# Reading an antibody interface, swap by swap

The binder covers a largely helical surface on an RNase H type-1 domain-containing protein from Phytophthora; the target sequence may be just one domain. The binder is an antibody Fv, with each chain numbered sequentially. Every structure and binding effect described here comes from computation, not experiment.

Target: MRRAVAVVEKALATPWVLRTDGIVATPTRYLLFFDGGSRGNPGPGGSGAVIVALGSTVVDCRVCWVASMSYAAKKTTNNVAENMGLLTGLRACQQHKWGPVHVVGDSQVIIRQQKSRIPPKATHLKSLYWQSRRLADQVRILSWQHHLRAFNTAADSLANVAMDSKHSIQQDPNVFPSAKWKETLAKAANDLAHWRENNPDEAPSGAGADPV

Starting antibody: VH: EVQLQESGPSLVKPSQTLSLTCSVTGDSRSLVHWSWIRKFPGNKLEYMGYILLPGVPSYHPSLKSRISITRDTSKNQYYLQLNSVTTEDTATYYCARGRGLYWGQGTSVTVSS VL: DIVLTQSPATLSVTPGDSVSLSCRASQSKDNVLHWYQQKSHESPRLLIKYASQRASGIPSRFSGSGSGTDFTLSINSVETEDFGMYFCQQFDSTLATFGGGTKLEIK

Predicted complex (target, then binder):
Amino acid sequence: MRRAVAVVEKALATPWVLRTDGIVATPTRYLLFFDGGSRGNPGPGGSGAVIVALGSTVVDCRVCWVASMSYAAKKTTNNVAENMGLLTGLRACQQHKWGPVHVVGDSQVIIRQQKSRIPPKATHLKSLYWQSRRLADQVRILSWQHHLRAFNTAADSLANVAMDSKHSIQQDPNVFPSAKWKETLAKAANDLAHWRENNPDEAPSGAGADPV
Amino acid sequence: EVQLQESGPSLVKPSQTLSLTCSVTGDSRSLVHWSWIRKFPGNKLEYMGYILLPGVPSYHPSLKSRISITRDTSKNQYYLQLNSVTTEDTATYYCARGRGLYWGQGTSVTVSS
Amino acid sequence: DIVLTQSPATLSVTPGDSVSLSCRASQSKDNVLHWYQQKSHESPRLLIKYASQRASGIPSRFSGSGSGTDFTLSINSVETEDFGMYFCQQFDSTLATFGGGTKLEIK
Repeated sequence: MRRAVAVVEKALATPWVLRTDGIVATPTRYLLFFDGGSRGNPGPGGSGAVIVALGSTVVDCRVCWVASMSYAAKKTTNNVAENMGLLTGLRACQQHKWGPVHVVGDSQVIIRQQKSRIPPKATHLKSLYWQSRRLADQVRILSWQHHLRAFNTAADSLANVAMDSKHSIQQDPNVFPSAKWKETLAKAANDLAHWRENNPDEAPSGAGADPV
Repeated sequence: EVQLQESGPSLVKPSQTLSLTCSVTGDSRSLVHWSWIRKFPGNKLEYMGYILLPGVPSYHPSLKSRISITRDTSKNQYYLQLNSVTTEDTATYYCARGRGLYWGQGTSVTVSS
Repeated sequence: DIVLTQSPATLSVTPGDSVSLSCRASQSKDNVLHWYQQKSHESPRLLIKYASQRASGIPSRFSGSGSGTDFTLSINSVETEDFGMYFCQQFDSTLATFGGGTKLEIK
């Protein structure tokens, strides 16, 4: 019992990044998952963002940022909150000079608008669109990809935590480890696994494997 | 290129533990779902479970009390243990990457006295 | 728990016929739906991803359609190499399940 608990605790406390005693590769690109929601739609809102640093090999990956952002305004819609999640993630990338970036969300509308560069018609959404567009162009986007909600669970969880706690927090979960990130990091590992399975040909420069 | 190969006994007695190894060549260390799937006589497939990271498995509810999936990244292998087997566990066992994107060749296991 | 029901259990056809195989989910969920083929003495191979996307190297005579609870795999002009078992699979972030399979056999 004590040995099994210790093994589980060690695995959960260690980032899903490969645990080697040797050289850790420098990140070559990043992966951003975003989401948002509101209680009532409209109602109090929250958004989530998870950023994964990706290195030169498939084992070089680490969640480098989590954001859980609460919005007290009772007029927040799901669409606004989802856009705020994207904006929050892109701001973190710009501020930390993290780029280029793959972006994943479960809003087909937002993903399509960014891919096609066609802004929404609603004035308040246009402002969020253009703020995100500017940041996206600065950090350089590698892809915009829609995932089903079942495969965007870490960002969803962060949005829900923010709405329930009414507190905002952003940080590197590896520098400030906490029991509160345990579930989020597990969900992020699952979401990342799904993304890798969806993108078998995505690799750092120099990978020559043929598609299956 | 990724290749998967199952290995282990072809015959196991009832009440014993079935232990299988999946050896992976190519990229064995990616954070993906490393799965075990079995095919019964009569061509029924059952997804047994996966391991994502050491200590982070997920199992089919009907097997949860007697299954263990573990991973050793230093040996490019992951493992299946199935305790207290019965003749109903007779099947071809496959390891698979990504819930079924790539499959091993399969290993036939008979549970018999 | 999502149960996948495939029908028919067996489909007997002559090469050149066009066929449709059904996979019905017990409830509608935002899940991935894949189709696999397994020929005699071979491992399963992925045919169709996300209900409708052909996997790499799969001939254009295979196509998938459907959403919600009703999914269809279509084979236009069956070839002799197509005989075998066909399985649908759904999965979410935790687990996957398979349908009971359809055996495609020569009439």

A target helix presents Ala189, Asn190, Leu192, Ala193, His194, Arg196, Glu197 and Asn198. Nearby loops supply Trp16, Val58, Val59, Leu148 and Phe151. Below, antibody residues carry a heavy-chain or light-chain label, and unlabelled residues belong to the target. Each candidate is built on and compared with the incumbent, the best design so far.

## Heavy-chain Pro54Gln + Val56Ile

If these swaps go ahead, the incumbent is predicted to remain the better binder. Neither original CDR-H2 residue holds a steady contact. The new glutamine reaches Trp16, while the isoleucine finds no lasting partner. The contacts do not explain the decline.

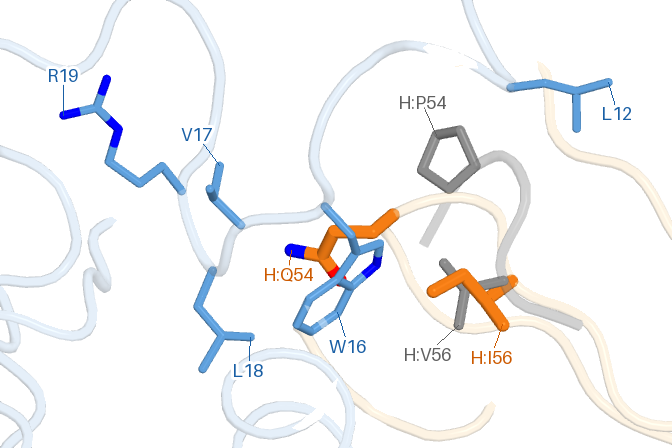
Heavy-chain Pro54Gln + Val56Ile near Trp16 and Leu18, with old side chains gray, new ones orange and target residues blue. These views use one predicted model apiece and draw its polar contacts as dashes; the description keeps to bonds found in a majority of the models.

## Heavy-chain Gly98Tyr + Tyr102Gly + light-chain Phe91Leu

This candidate's predicted grip loosens sharply, and it cannot be placed reliably. In the incumbent, heavy-chain Gly98 and Tyr102 graze Glu197 and Pro200, respectively, while light-chain Phe91 rests against Phe151 and His194. Crowding from the new tyrosine, or either lost ring, could be responsible.

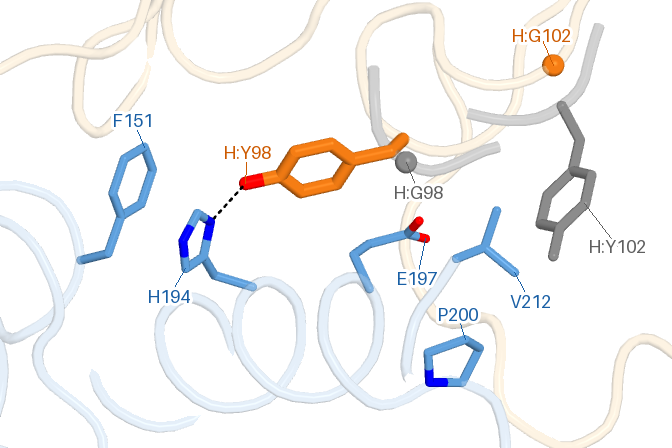
Heavy-chain Gly98Tyr + Tyr102Gly near Glu197 and Pro200.

## Heavy-chain Leu31Val + Tyr102Val

Under these swaps, the modelled interface becomes much weaker, with no dependable binding arrangement. Heavy-chain Leu31 in CDR-H1 normally lies against Ala189 and Leu192, a greasy patch that the shorter valine may struggle to reach. Heavy-chain Tyr102 also loses its ring, so the cause remains uncertain.

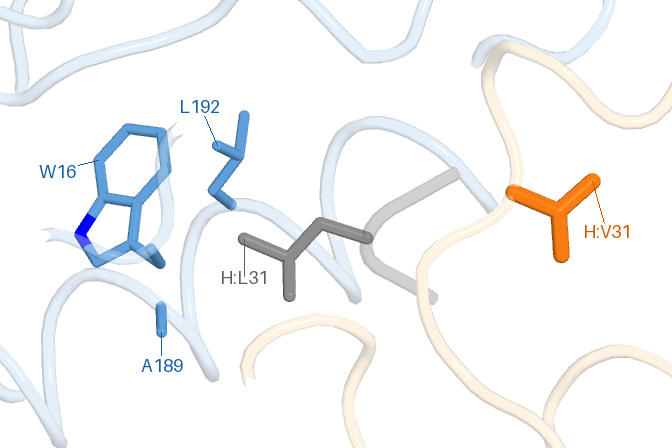
Heavy-chain Leu31Val near Ala189 and Leu192, laid onto the incumbent's pose.

## Heavy-chain Pro54Lys + light-chain Ser93Pro

With this pair, the incumbent is expected to bind better. The lysine, like the proline it replaces, makes no steady contact. Light-chain Ser93 in CDR-L3 had a backbone hydrogen bond to Asn190; its replacement leans on Ala150 as the antibody repositions. Proline lacks a backbone NH and restricts loop shape, which may explain the lost bond.

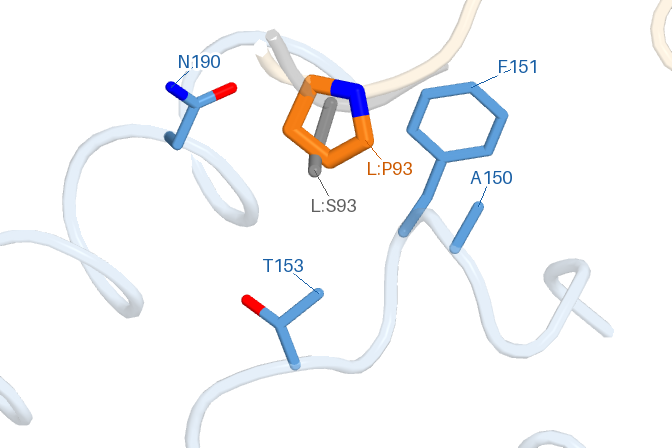
Light-chain Ser93Pro near Ala150 and Asn190.

## Heavy-chain Ser30Asp + Pro57Thr + light-chain Thr94Tyr

The predicted grip tightens, and this candidate becomes the incumbent. Heavy-chain Asp30 keeps serine's contact with Val58, reaches Ala207 and forms a salt bridge with Arg196. That charge pairing is a plausible contributor, though it is not tested alone. Heavy-chain position 57 stays out of contact, while light-chain Tyr94 newly brushes Lys187 and Asn190.

Elsewhere, heavy-chain Val2 engages Gly208 in the target's tail, and heavy-chain Glu1 approaches the like-charged Asp210. Light-chain Asp30 leaves Leu148, and light-chain Ser93 loses its bond to Asn190.

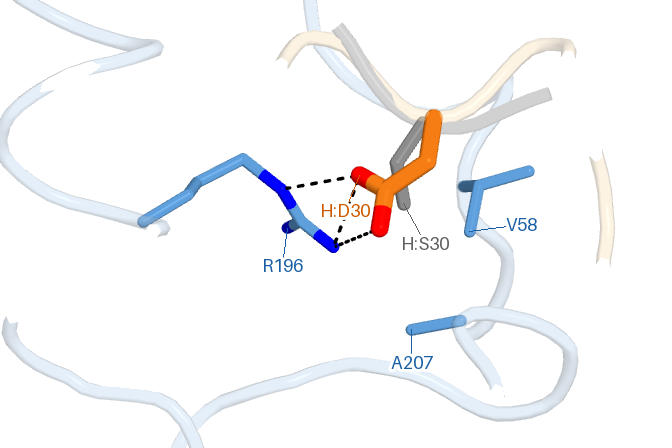
Heavy-chain Ser30Asp with Val58, Arg196 and Ala207.

## Heavy-chain Leu31Met + light-chain Tyr94Trp

Here the computed interface becomes far weaker. The methionine touches Leu192 and Ala193 instead of Ala189 and Leu192, and the tryptophan loses tyrosine's light contacts. The antibody moves and releases Gly208. Together with the valine candidate, this suggests that heavy-chain position 31 needs leucine's shape as well as its hydrophobicity.

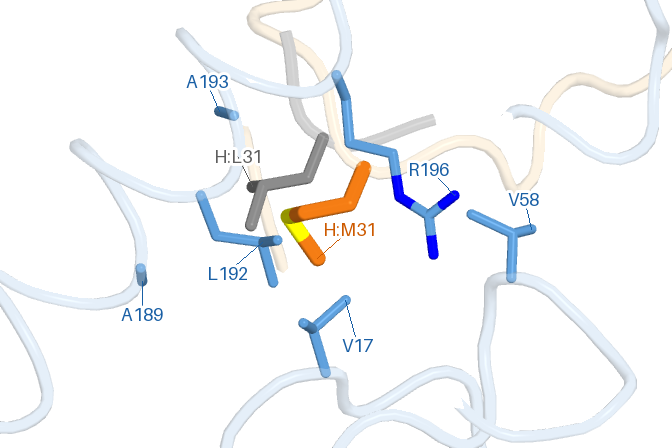
Heavy-chain Leu31Met near Ala189, Leu192 and Ala193.

## Heavy-chain Arg29Tyr + Leu53Ile + light-chain Asn31Asp + Ser56Asp

If these swaps go ahead, the incumbent keeps its predicted advantage. The tyrosine preserves arginine's contact with Val59, and the isoleucine trades a glancing touch on Ala189 for Trp16 and Leu18. The light-chain aspartates lose the old contacts with Leu148 and Val212, nonpolar partners that offer a charge little. The binding position also changes, and the Gly208 contact disappears.

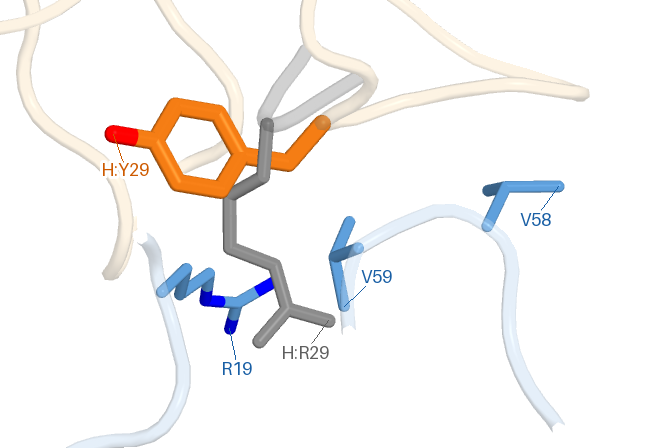
Heavy-chain Arg29Tyr near Val58 and Val59.

## Heavy-chain Arg29Trp + Tyr50Ser

This variant's modelled grip loosens greatly. Tryptophan only skims Val58 and Val59, whereas arginine sat against Val59, and the Gly208 contact goes too. Heavy-chain Tyr50 in CDR-H2 had hydrogen-bonded to Asn190. Serine also carries a hydroxyl, but is probably too short to deliver it there.

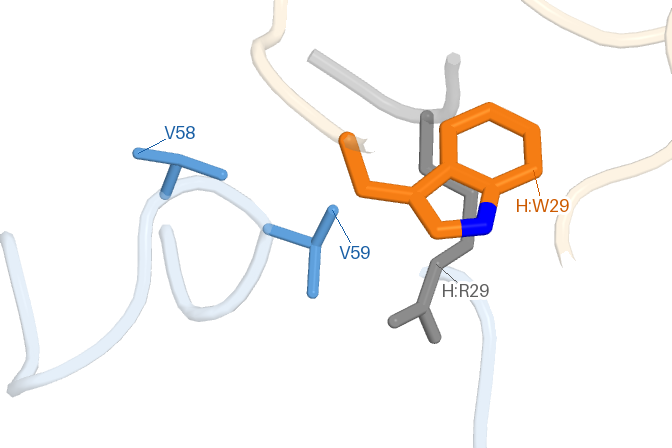
Heavy-chain Arg29Trp beside Val58 and Val59.

## Heavy-chain His33Phe + Leu101Gln + light-chain Phe91Ile

Under this combination, the interface is predicted to become much weaker. Heavy-chain His33 in CDR-H1 had hydrogen-bonded to both Asn190 and Glu197. Phenylalanine sits against Asn190, Ala193 and His194, but its ring cannot replace those bonds, a likely cost. In the altered arrangement, the glutamine merely grazes Glu197, where leucine contacted Glu197 and Val212. The isoleucine retains Phe151.

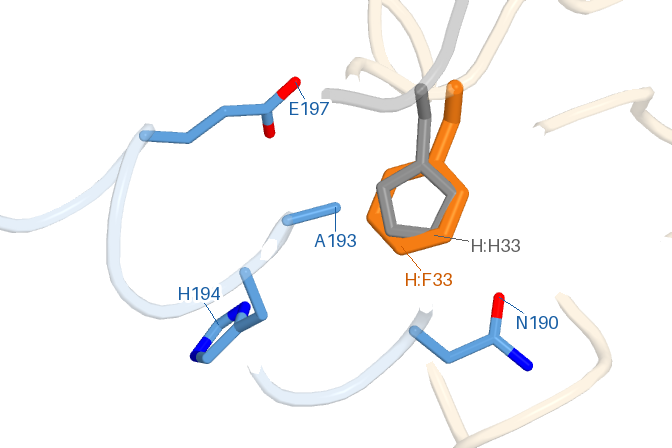
Heavy-chain His33Phe among Asn190, Ala193, His194 and Glu197.

## Heavy-chain Arg29Leu + Pro54Gln

With these swaps, the incumbent is outperformed in the prediction, and both carry forward. Leucine touches Val58 and Val59 only lightly, while glutamine gains Ala189, which proline did not hold. The antibody resettles, bringing heavy-chain Leu31 against Cys61 and heavy-chain Val32 against Arg196.

The Gly208 contact is lost again, so it appears dispensable, and the like-charge encounter with Asp210 ends. Heavy-chain Pro54Gln earlier belonged to a losing pair, so its value may depend on its neighbours.

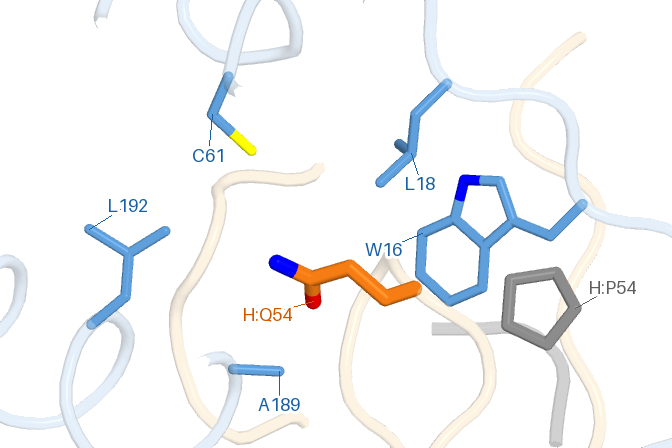
Heavy-chain Pro54Gln near Trp16, Leu18 and Ala189, with the old binder laid onto the new pose.

## Heavy-chain Thr57Ser + Gly98Ala

The expected grip loosens drastically, leaving no trustworthy placement. Heavy-chain Thr57 has no steady partner, and heavy-chain Gly98 in CDR-H3 only brushes Glu197. Even alanine's methyl group may crowd this spot, or the loop may need backbone angles that favor glycine. An indirect effect of the serine remains possible.

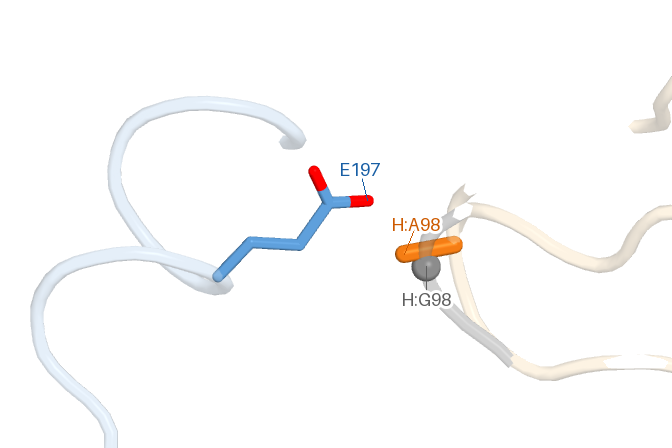
Heavy-chain Gly98Ala beside Glu197, laid onto the incumbent's pose.

## Heavy-chain Val56Ile + Leu101Gln + light-chain Asp30Val + Phe91Ile

Under these swaps, the modelled interface becomes stronger, giving a new incumbent. The heavy-chain isoleucine keeps Ala186, and the light-chain isoleucine keeps Phe151, both nonpolar matches. Heavy-chain position 101 has no steady contact before or after. Light-chain position 30 gives up Leu148, but as the antibody adjusts, light-chain Asn31 takes over that contact and light-chain Tyr94 settles against Asn190.

The gain may come from this overall fit. Heavy-chain Leu101Gln and light-chain Phe91Ile also accompanied heavy-chain His33Phe, which casts more suspicion on the histidine's loss in that candidate.

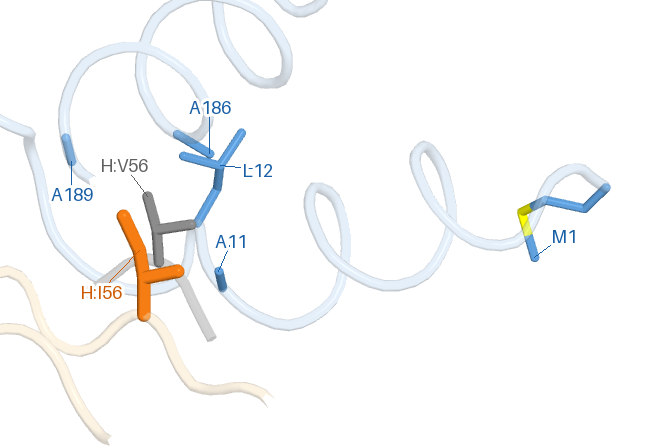
Heavy-chain Val56Ile near Ala186 and Ala189.

## Heavy-chain Asp30Ser + Gln54Glu + Ile56Val + light-chain Ser93Ala

If this set goes ahead, the incumbent is predicted to be by far the better binder. Serine keeps Val58 but forfeits the Arg196 salt bridge. Glutamate retains Ala189 while losing glutamine's contacts with Trp16 and Leu18, perhaps because charge suits that greasy patch poorly. Valine still meets Ala186.

The light-chain alanine preserves a backbone bond to Asn190, which the incumbent has regained, but lacks serine's hydroxyl for bonding to the Ala150 backbone. Light-chain Tyr94 also leaves Asn190.

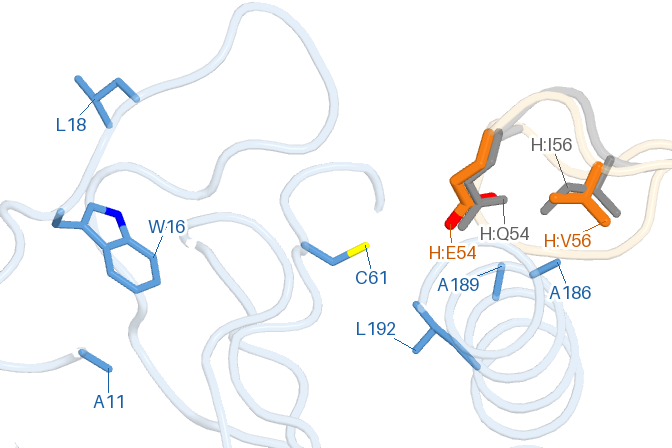
Heavy-chain Gln54Glu + Ile56Val near Trp16, Leu18, Ala186 and Ala189.

## Heavy-chain Val32Leu + Gly98Pro + light-chain Asp92Glu + Tyr94Phe

This candidate's computed grip loosens severely, and its position becomes uncertain. In the incumbent, heavy-chain Val32 lies against Arg196 and Glu197, light-chain Asp92 skims Phe151, and light-chain Tyr94 meets Asn190. Any of these could be disturbed, but replacing heavy-chain Gly98 again coincides with the loss of a reliable placement.

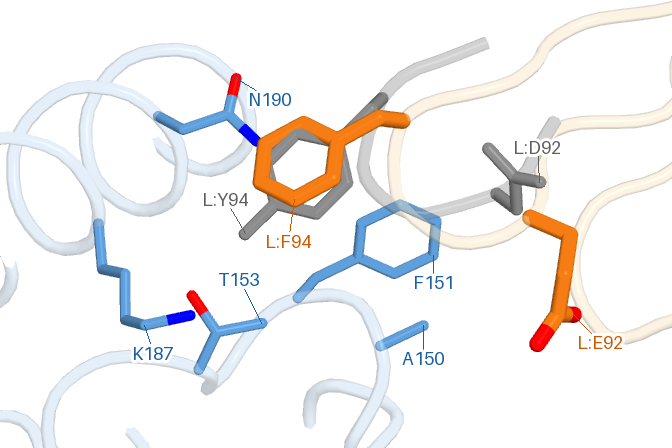
Light-chain Tyr94Phe + Asp92Glu near Phe151 and Asn190, laid onto the incumbent's pose.

## Heavy-chain Ser28Arg + Leu53Ile + light-chain Ile91Leu + Ser93Tyr

With these swaps, the predicted interface becomes far weaker, and no convincing arrangement emerges. The original heavy-chain residues make only glancing contacts, serine with Val58 and leucine with Leu18 and Val59. Light-chain Ile91 and Ser93 are more engaged, with Phe151, Ala150 and Asn190. Tyrosine may be too bulky for serine's niche, although its effect is not isolated.

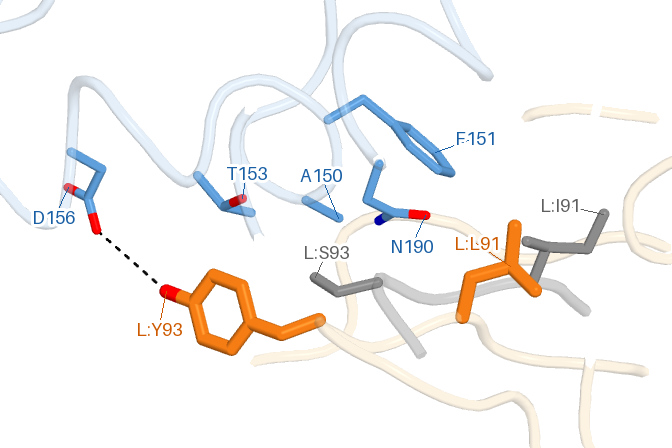
Light-chain Ser93Tyr + Ile91Leu near Ala150, Phe151 and Asn190.

## Heavy-chain Tyr50Glu + light-chain Tyr50Lys

If this pair goes ahead, the incumbent is expected to bind far better, and the candidate cannot be positioned with confidence. Heavy-chain Tyr50 hydrogen-bonds to Asn190, while light-chain Tyr50 in CDR-L2 bonds to and rests against Asn198. Flexible, charged replacements probably cannot reproduce a hydroxyl held in place by a rigid ring.

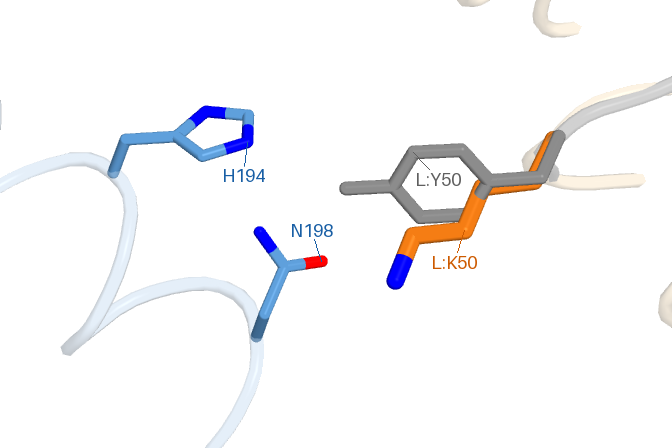
Light-chain Tyr50Lys near His194 and Asn198, laid onto the incumbent's pose.

## What this target wants from a binder

The best design carries heavy-chain Arg29Leu + Ser30Asp + Pro54Gln + Val56Ile + Pro57Thr + Leu101Gln and light-chain Asp30Val + Phe91Ile + Thr94Tyr. It is predicted to bind far better than the start, with a confidently modelled interface.

Final antibody: VH: EVQLQESGPSLVKPSQTLSLTCSVTGDSLDLVHWSWIRKFPGNKLEYMGYILLQGITSYHPSLKSRISITRDTSKNQYYLQLNSVTTEDTATYYCARGRGQYWGQGTSVTVSS VL: DIVLTQSPATLSVTPGDSVSLSCRASQSKVNVLHWYQQKSHESPRLLIKYASQRASGIPSRFSGSGSGTDFTLSINSVETEDFGMYFCQQIDSYLATFGGGTKLEIK

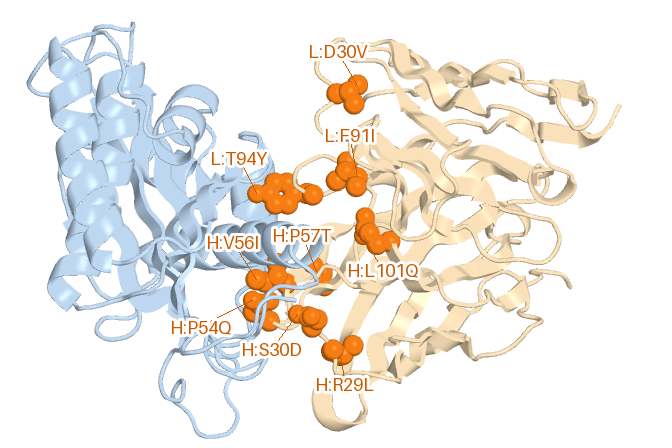
The whole final complex, with the target pale blue, the binder pale orange and side chains that differ from the start as orange spheres.

Because swaps always come in groups, individual preferences remain inferences. Along the helix, the predictions favor precise polar partners: heavy-chain His33 for Asn190 and Glu197, heavy-chain Tyr50 for Asn190, light-chain Tyr50 for Asn198, and acidic heavy-chain Asp30 for Arg196.

Around these, they favor moderate-sized hydrophobic side chains: heavy-chain Leu31 against Val58, Cys61 and Leu192, heavy-chain Val32 and Leu52 along the helix, heavy-chain Ile56 against Ala186, and light-chain Val32 and Ile91 against Phe151. Neutral heavy-chain Gln54 covers Trp16, Leu18 and Ala189, while small, polar light-chain Ser93 and aromatic light-chain Tyr94 fit beside Asn190.

They disfavor replacing heavy-chain Gly98, reshaping heavy-chain Leu31, putting charge at heavy-chain position 54, and removing the groups that hydrogen-bond to the helix.